The target is YfcL, a protein from Alteromonadaceae, and the sequence here may be just one domain of it. Its site is a helical surface and an adjoining loop, together with the nearby N-terminus. The binder is an antibody Fv.

Target sequence: MTEQQFIAYIEEIEQHFHQTVAEGSEQELFVSSYLNGHFDLMVSRALNLGIYSTEALDKAVRESLQQAFDNKELEPDDQQQVIRLWQRLNP

Starting design: VH: EVQLVESGGGLVKPGGSLRLSCAASGFTFSDYNMHWVRQTPEKRLEWVATINPTGSTTYFPDSVKGRFTISRDNAKNSLYLQMNSLRAEDTAVYYCARQGGSDGEEPVAVMIVWGQGTTVTVSS VL: DIVMTQTPLSLSVTPGQPASISCKSSQRVLEFFGETFLNWYLQKPGQSPQLLIYYVSKRASGVPDRFSGSGSGTDFTLKISRVEAEDVGVYYCMQGLISQITFGGGTKVEIK

Folding the sequences together gives this model.
Amino acid sequence: MTEQQFIAYIEEIEQHFHQTVAEGSEQELFVSSYLNGHFDLMVSRALNLGIYSTEALDKAVRESLQQAFDNKELEPDDQQQVIRLWQRLNP
Amino acid sequence: EVQLVESGGGLVKPGGSLRLSCAASGFTFSDYNMHWVRQTPEKRLEWVATINPTGSTTYFPDSVKGRFTISRDNAKNSLYLQMNSLRAEDTAVYYCARQGGSDGEEPVAVMIVWGQGTTVTVSS
Amino acid sequence: DIVMTQTPLSLSVTPGQPASISCKSSQRVLEFFGETFLNWYLQKPGQSPQLLIYYVSKRASGVPDRFSGSGSGTDFTLKISRVEAEDVGVYYCMQGLISQITFGGGTKVEIK
């Protein structure tokens, strides 16, 4: 996909994060903010490396989350909610 | 068929300038990062420039930074290397290369397709 | 700059025998999306470089399974299990992506 299409894809996902800030429960905000941090970091790396691939971005986000889960940053139930959110935002 | 064809090489005196061209066909040129890589007479490979799909971002090693400029014309499916203040150590075969980067069969972010090269000789 | 050091500089191999090429980097090679950006290229006589191995160990399309890559961090190896006449040429390792791309000095493989 083009760089412009990739950026448009990213912006669409960011809209979901913004909506949760405005309308979400405390648990929804926690889960969404956690994912948003990993997403933003991986987007920044992809753009700096000239990678405009939603498949590569998905792999990067999943890897970043898995490393954090392996470090026991979240309880298992919260981990599942983060993964389900990512699947919903990135079908 | 995916194809890259370089042109514009030749003999030039130190301090001179040359402009290399790379004509692309068989793929959507505007979707890809593009590179120039050179091969010295000693057969060493040296990366010399990278440009992103829109042409808005470019990268160079210190050895050519400030002397070389990379550009592209996506309407003409063409990549360019402007070389100024040429030195004897710039003598090489210059290749253009396409990086993989589309979703699909190609590995992402790997130089996959290379042209046949064009020879630049910088000599008194 | 990340320096890529290949050894040996040349190999002369009896057909059917194995060959091994080492590539060592001065710094840990870049990793992203679960892959390490260390690639191998073969330049056959009179030809342009062509991709052989990518992401350390994955064979490019059409590359025979007698070629294998391994390694991590700073130490990488290309192996040819049984060298054939068509394998002659210069082998280069390469690290990096859009910037700070560096190649090894090359290893010439010849048939005895």

All structures and outcomes here come from computation, not from experiment. Binder residues carry H: for the heavy chain or L: for the light chain, numbered sequentially along each, and residues without a prefix belong to the target.

At the start, L:F32 and L:F33 lie against the hydrophobic patch around I51, as do H:V108 and H:A109. L:L30, L:L97 and L:I98 gather around L49, while H:N52 hydrogen-bonds to E3 and H:P53 rests on Y52. Each mutant is built on the running best and compared with it.

Q: Does L:G96->H make the binder bind the target better?

A: Yes, predicted binding goes up sharply. The glycine in CDR-L3 has no stable contact, whereas histidine reaches L49. Hydrogen bonds also appear from H:N33 to Y52, H:Y59 to N48 and H:Q99 to the L49 backbone. In exchange, L:L97 and L:I98 leave L49, and L:E31 loses its backbone bond to R45. Adding a side chain seems to reseat the whole interface. This mutant becomes the running best.

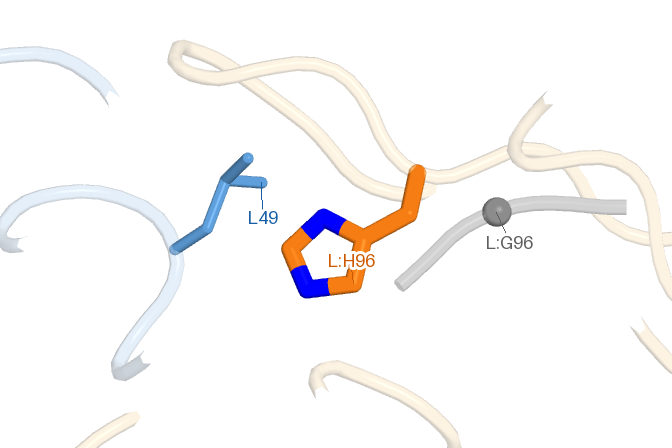
L:G96->H beside L49, with the old residue in gray, the new side chain in orange and the target's residues in blue. Throughout, dashed lines are the polar contacts of just the one model drawn; the text follows the consensus of the predictions, so the two can differ.

Q: Does the H:P53->A mutant lose affinity for the target?

A: Yes, it is predicted to lose affinity. Proline in CDR-H2 sits against E3 and Y52, and alanine only grazes them. Neighbouring H:T54 picks up contact with E3, but that apparently cannot replace the surface of the ring. Proline stays.

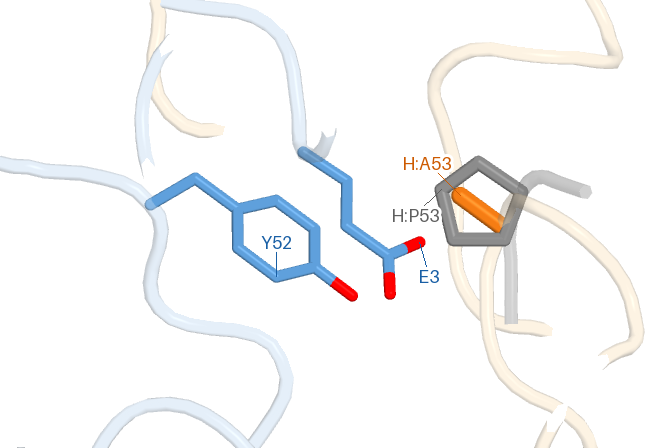
H:P53->A with the target's E3 and Y52.

Q: What is the verdict on L:L30->W/L:F37->L?

A: Detrimental, as modelled. In CDR-L1, tryptophan lies against R45 where leucine met L49, and the smaller L:L37 keeps L49 but no longer reaches I51. Both take some cover off the hydrophobic patch, though this pair alone cannot show which matters. Neither is kept.

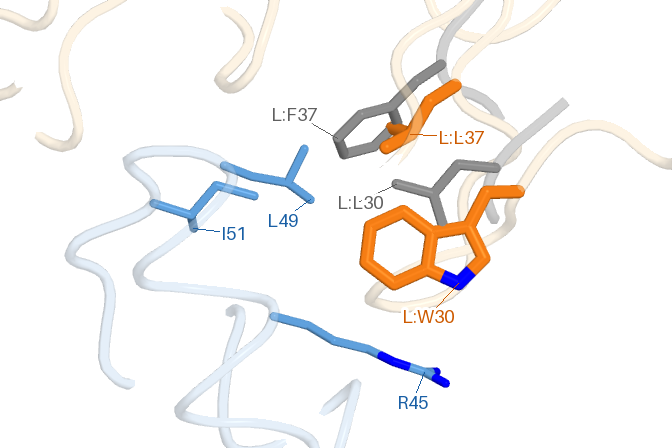
L:L30->W/L:F37->L with R45, L49 and I51.

Q: Is H:Y59->Q/L:H96->V expected to enhance or reduce affinity?

A: It is expected to do neither. Glutamine in CDR-H2 replaces tyrosine's hydrogen bond to N48 with one to that residue's backbone, while valine only brushes L49, which histidine presses against. Histidine may therefore not be the only useful replacement for glycine, although the two mutations could offset each other. The running best is unchanged.

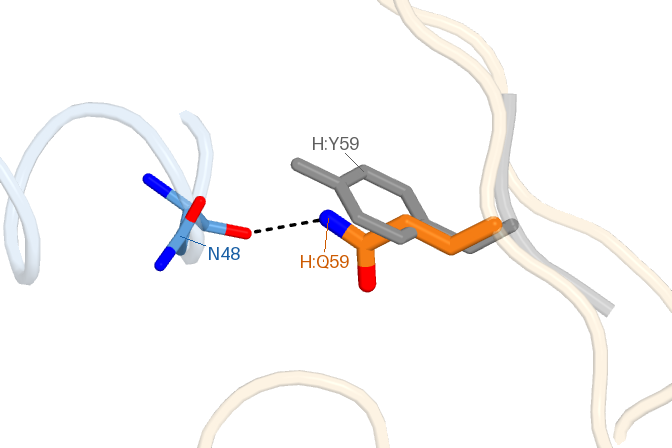
H:Y59->Q next to N48.

Q: What happens to binding when the binder carries H:T54->S/L:I98->E?

A: Binding is predicted to improve. In CDR-H2, threonine only skims E3 and Q4, whereas serine bonds to E3 through its own backbone. In CDR-L3, glutamate keeps isoleucine's contacts with R45 and N48 and adds a salt bridge to the positively charged R45. Either new interaction could account for the gain, and both mutations join the running best.

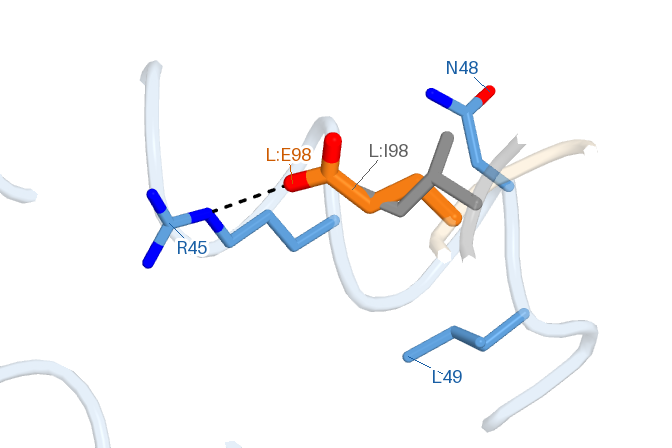
L:I98->E among R45, N48 and L49.

Q: Does H:V108->L make the binder hold the target more tightly?

A: Yes, computed binding goes up. Both side chains at this CDR-H3 position meet I51, and elsewhere L:E98 gains a hydrogen bond to N48. The longer leucine may fit the hydrophobic surface more snugly, though its partner is the same. The mutation is carried forward.

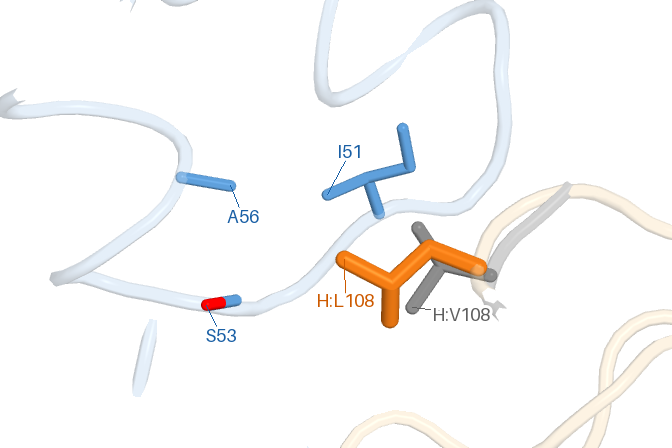
H:V108->L with I51, S53 and A56.

Q: Does the L:F37->L mutant lose affinity for the target?

A: No, predicted affinity is preserved. Leucine again holds L49 and gives up I51, and H:A109 loses touch with L49. Those contacts seem dispensable, which points to L:L30->W as the likelier cause of the earlier pair's decline, although the background has since changed. The running best keeps phenylalanine.

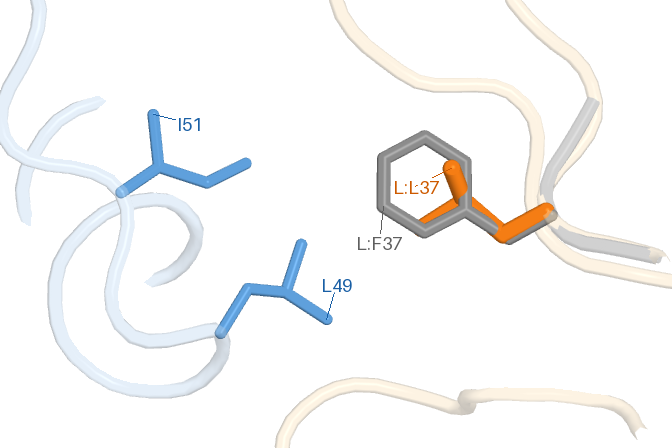
L:F37->L beside L49 and I51.

Q: What is the verdict on H:P53->N?

A: Strongly detrimental, by prediction. Like alanine, asparagine hardly reaches E3 and Y52. The hydrogen bonds from H:S54 to E3 and from L:E98 to N48 also go, as does the packing of H:Y59 against N48. Proline's rigid ring may both supply contact and hold CDR-H2 in shape, and it is retained.

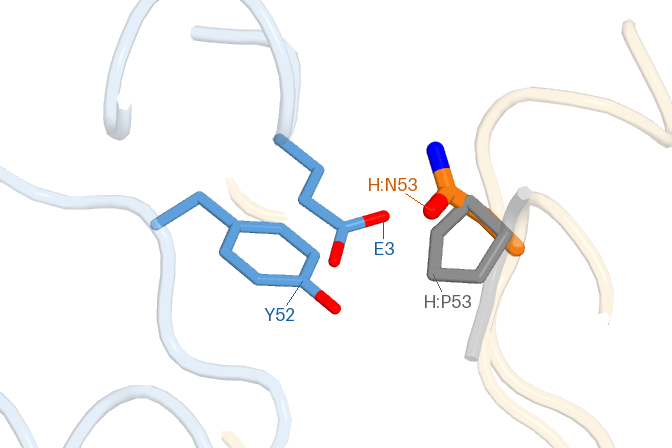
H:P53->N with E3 and Y52.

Q: Is L:G34->A/L:F37->Y expected to enhance or reduce affinity?

A: It is expected to reduce it greatly. Glycine in CDR-L1 bonds to E63 through its backbone, while alanine lacks that bond and only grazes K59 and E63. Tyrosine keeps I51 but loses L49. The loop may need a conformation that favors glycine, or the added hydroxyl may sit badly by the hydrophobic patch. The pair cannot separate these ideas, and both mutations are dropped.

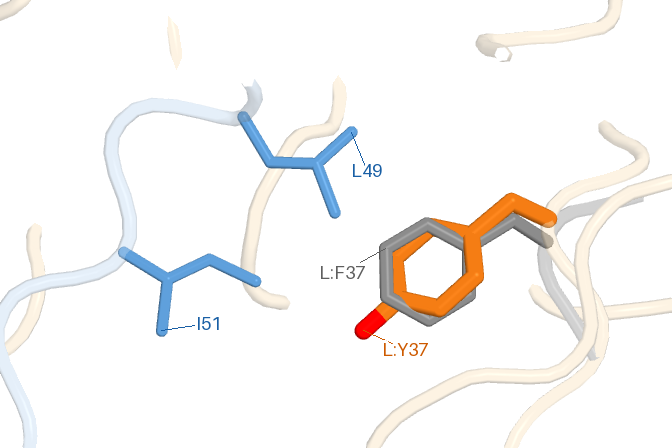
L:F37->Y next to L49 and I51.

Q: What happens to binding when the binder carries L:F32->S?

A: Binding is predicted to stay about level. Phenylalanine in CDR-L1 spreads over M42, R45, A46, L49, I51 and A60, whereas serine touches only R45 and hydrogen-bonds to it. Its neighbours may be compensating, since L:L30 now meets R45 and L:F33 extends to R45 and A46. A residue with a broad footprint can still be replaceable. With no gain, the running best stands.

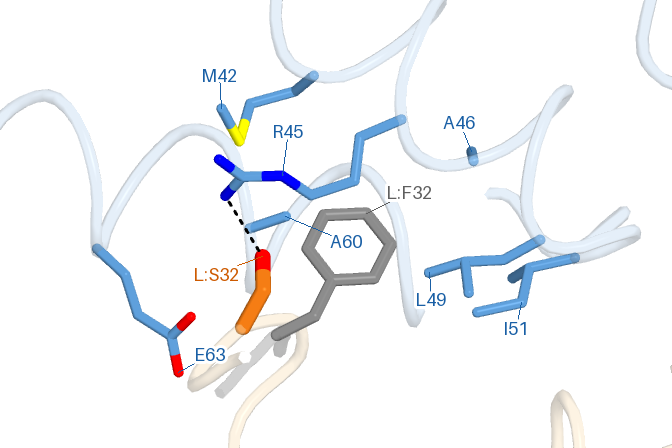
L:F32->S with M42, R45, A46, L49, I51, A60 and E63.

Q: Does H:Q99->I make the binder bind the target better?

A: No, it is predicted to bind worse. Glutamine in CDR-H3 hydrogen-bonds to the backbone of L49 and G50, which the nonpolar isoleucine side chain cannot do, so it simply rests on G50. H:S102 also loses its bonds to the M1 and Y52 backbones and its packing against Y52. This stretch of target backbone seems to need a polar partner, and glutamine stays.

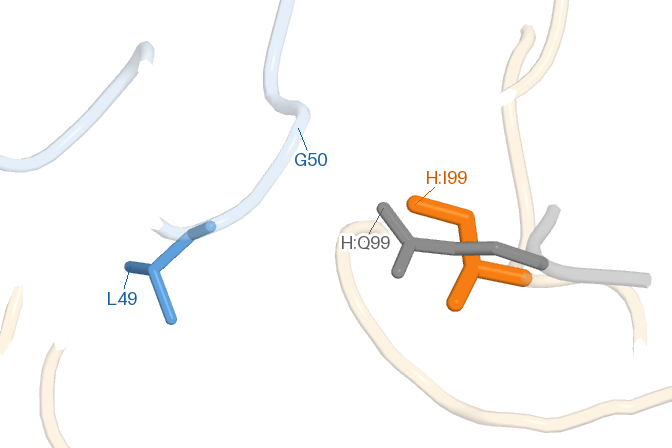
H:Q99->I beside L49 and G50.

Q: Does the H:D103->N mutant lose affinity for the target?

A: No, modelled affinity is about the same. Aspartate and asparagine at this CDR-H3 position both make only glancing contact with M1, so the charge probably contributes little. The mutation is not adopted.

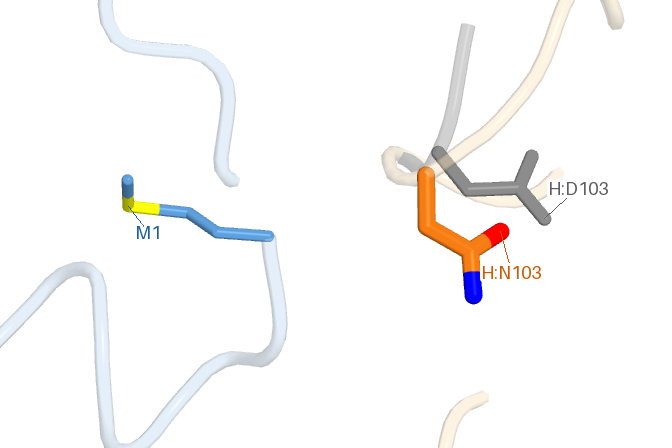
H:D103->N near M1.

Q: What is the verdict on H:S54->N/H:Q99->W?

A: It is predicted to be severely detrimental. The original residues bond to E3 and to the backbone of L49 and G50, but the mutant cannot be placed reliably on the target, so there are no new contacts to interpret. Bulky tryptophan might crowd the target's loop, though asparagine cannot be ruled out. Neither is kept.

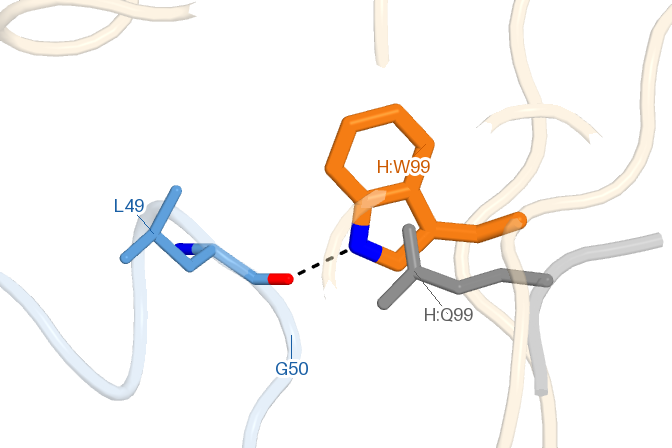
H:Q99->W with L49 and G50.

Q: Is H:S54->Y/H:L108->F expected to enhance or reduce affinity?

A: It is expected to reduce it. Tyrosine preserves the backbone bond to E3, phenylalanine keeps I51 and adds S53, and the L:F33 backbone gains a bond to K59. The contacts do not explain the decline, though one or both rings may be too large to fit comfortably. The running best is unchanged.

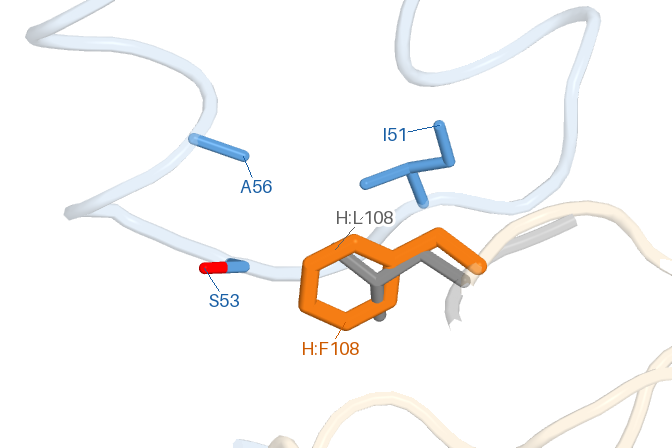
H:L108->F among I51, S53 and A56.

Q: What happens to binding when the binder carries H:P53->N/L:H96->G?

A: Predicted binding deteriorates sharply. Asparagine hydrogen-bonds to E3 this time, but proline's packing against E3 and Y52 is gone, and glycine lets go of L49. H:N33 also loses its bond to Y52, and H:N52 its hold on E3. The result agrees with the earlier single mutants at both positions, and the pair is discarded.

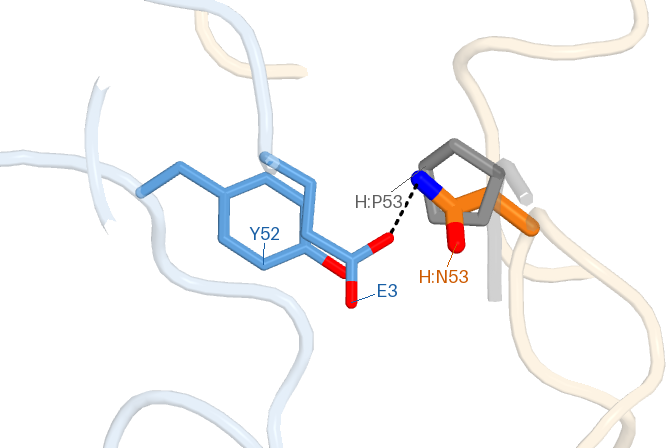
H:P53->N beside E3 and Y52.

Q: Does H:S54->A make the binder bind the target better?

A: No, computed binding stays about the same. Alanine makes the same backbone hydrogen bond to E3, so serine's hydroxyl appears unnecessary. Serine remains in the running best.

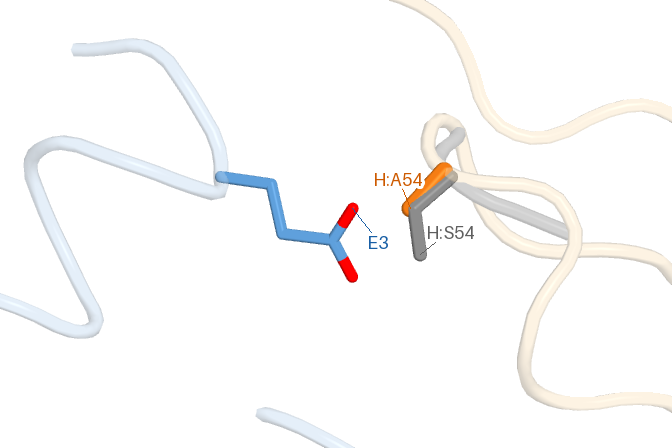
H:S54->A next to E3.

The best design overall carries H:T54->S/H:V108->L/L:G96->H/L:I98->E. It is predicted to bind far better than the start, and its interface is modelled with confidence.

Final design: VH: EVQLVESGGGLVKPGGSLRLSCAASGFTFSDYNMHWVRQTPEKRLEWVATINPSGSTTYFPDSVKGRFTISRDNAKNSLYLQMNSLRAEDTAVYYCARQGGSDGEEPLAVMIVWGQGTTVTVSS VL: DIVMTQTPLSLSVTPGQPASISCKSSQRVLEFFGETFLNWYLQKPGQSPQLLIYYVSKRASGVPDRFSGSGSGTDFTLKISRVEAEDVGVYYCMQHLESQITFGGGTKVEIK

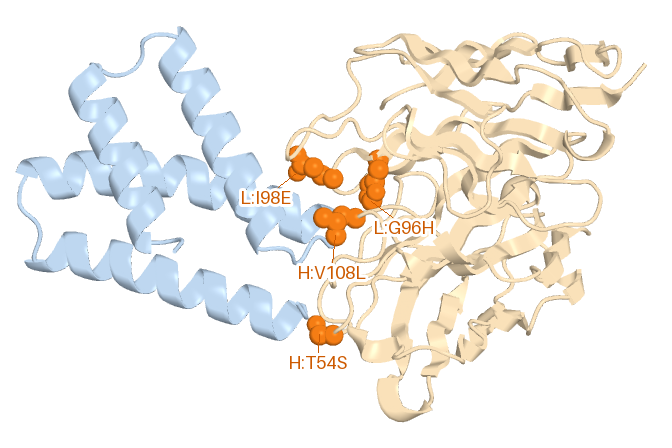
The final complex, with the target in pale blue, the binder in pale orange and the side chains that differ from the start as orange spheres.

The predictions favor a binder that covers L49 and I51 with mostly hydrophobic side chains and surrounds them with polar contacts. The clearest gain comes from L:H96 in place of glycine, though valine may also serve, and H:L108 suits I51 better than valine does. Around that patch, they favor the ring of H:P53 against E3 and Y52, and the amide of H:Q99 against the backbone of L49 and G50. They also favor acidic L:E98 opposite R45 combined with a small residue, H:S54 or H:A54, whose backbone reaches E3.

There is room to vary, since L:F32->S, L:F37->L and H:D103->N each leave predicted binding about level. The changes to avoid are replacing H:P53, putting a hydrophobic side chain in place of H:Q99 and returning L:H96 to glycine. Added bulk at L:L30, L:G34, L:F37, H:S54 or H:L108 also calls for caution, although that evidence comes only from paired mutations.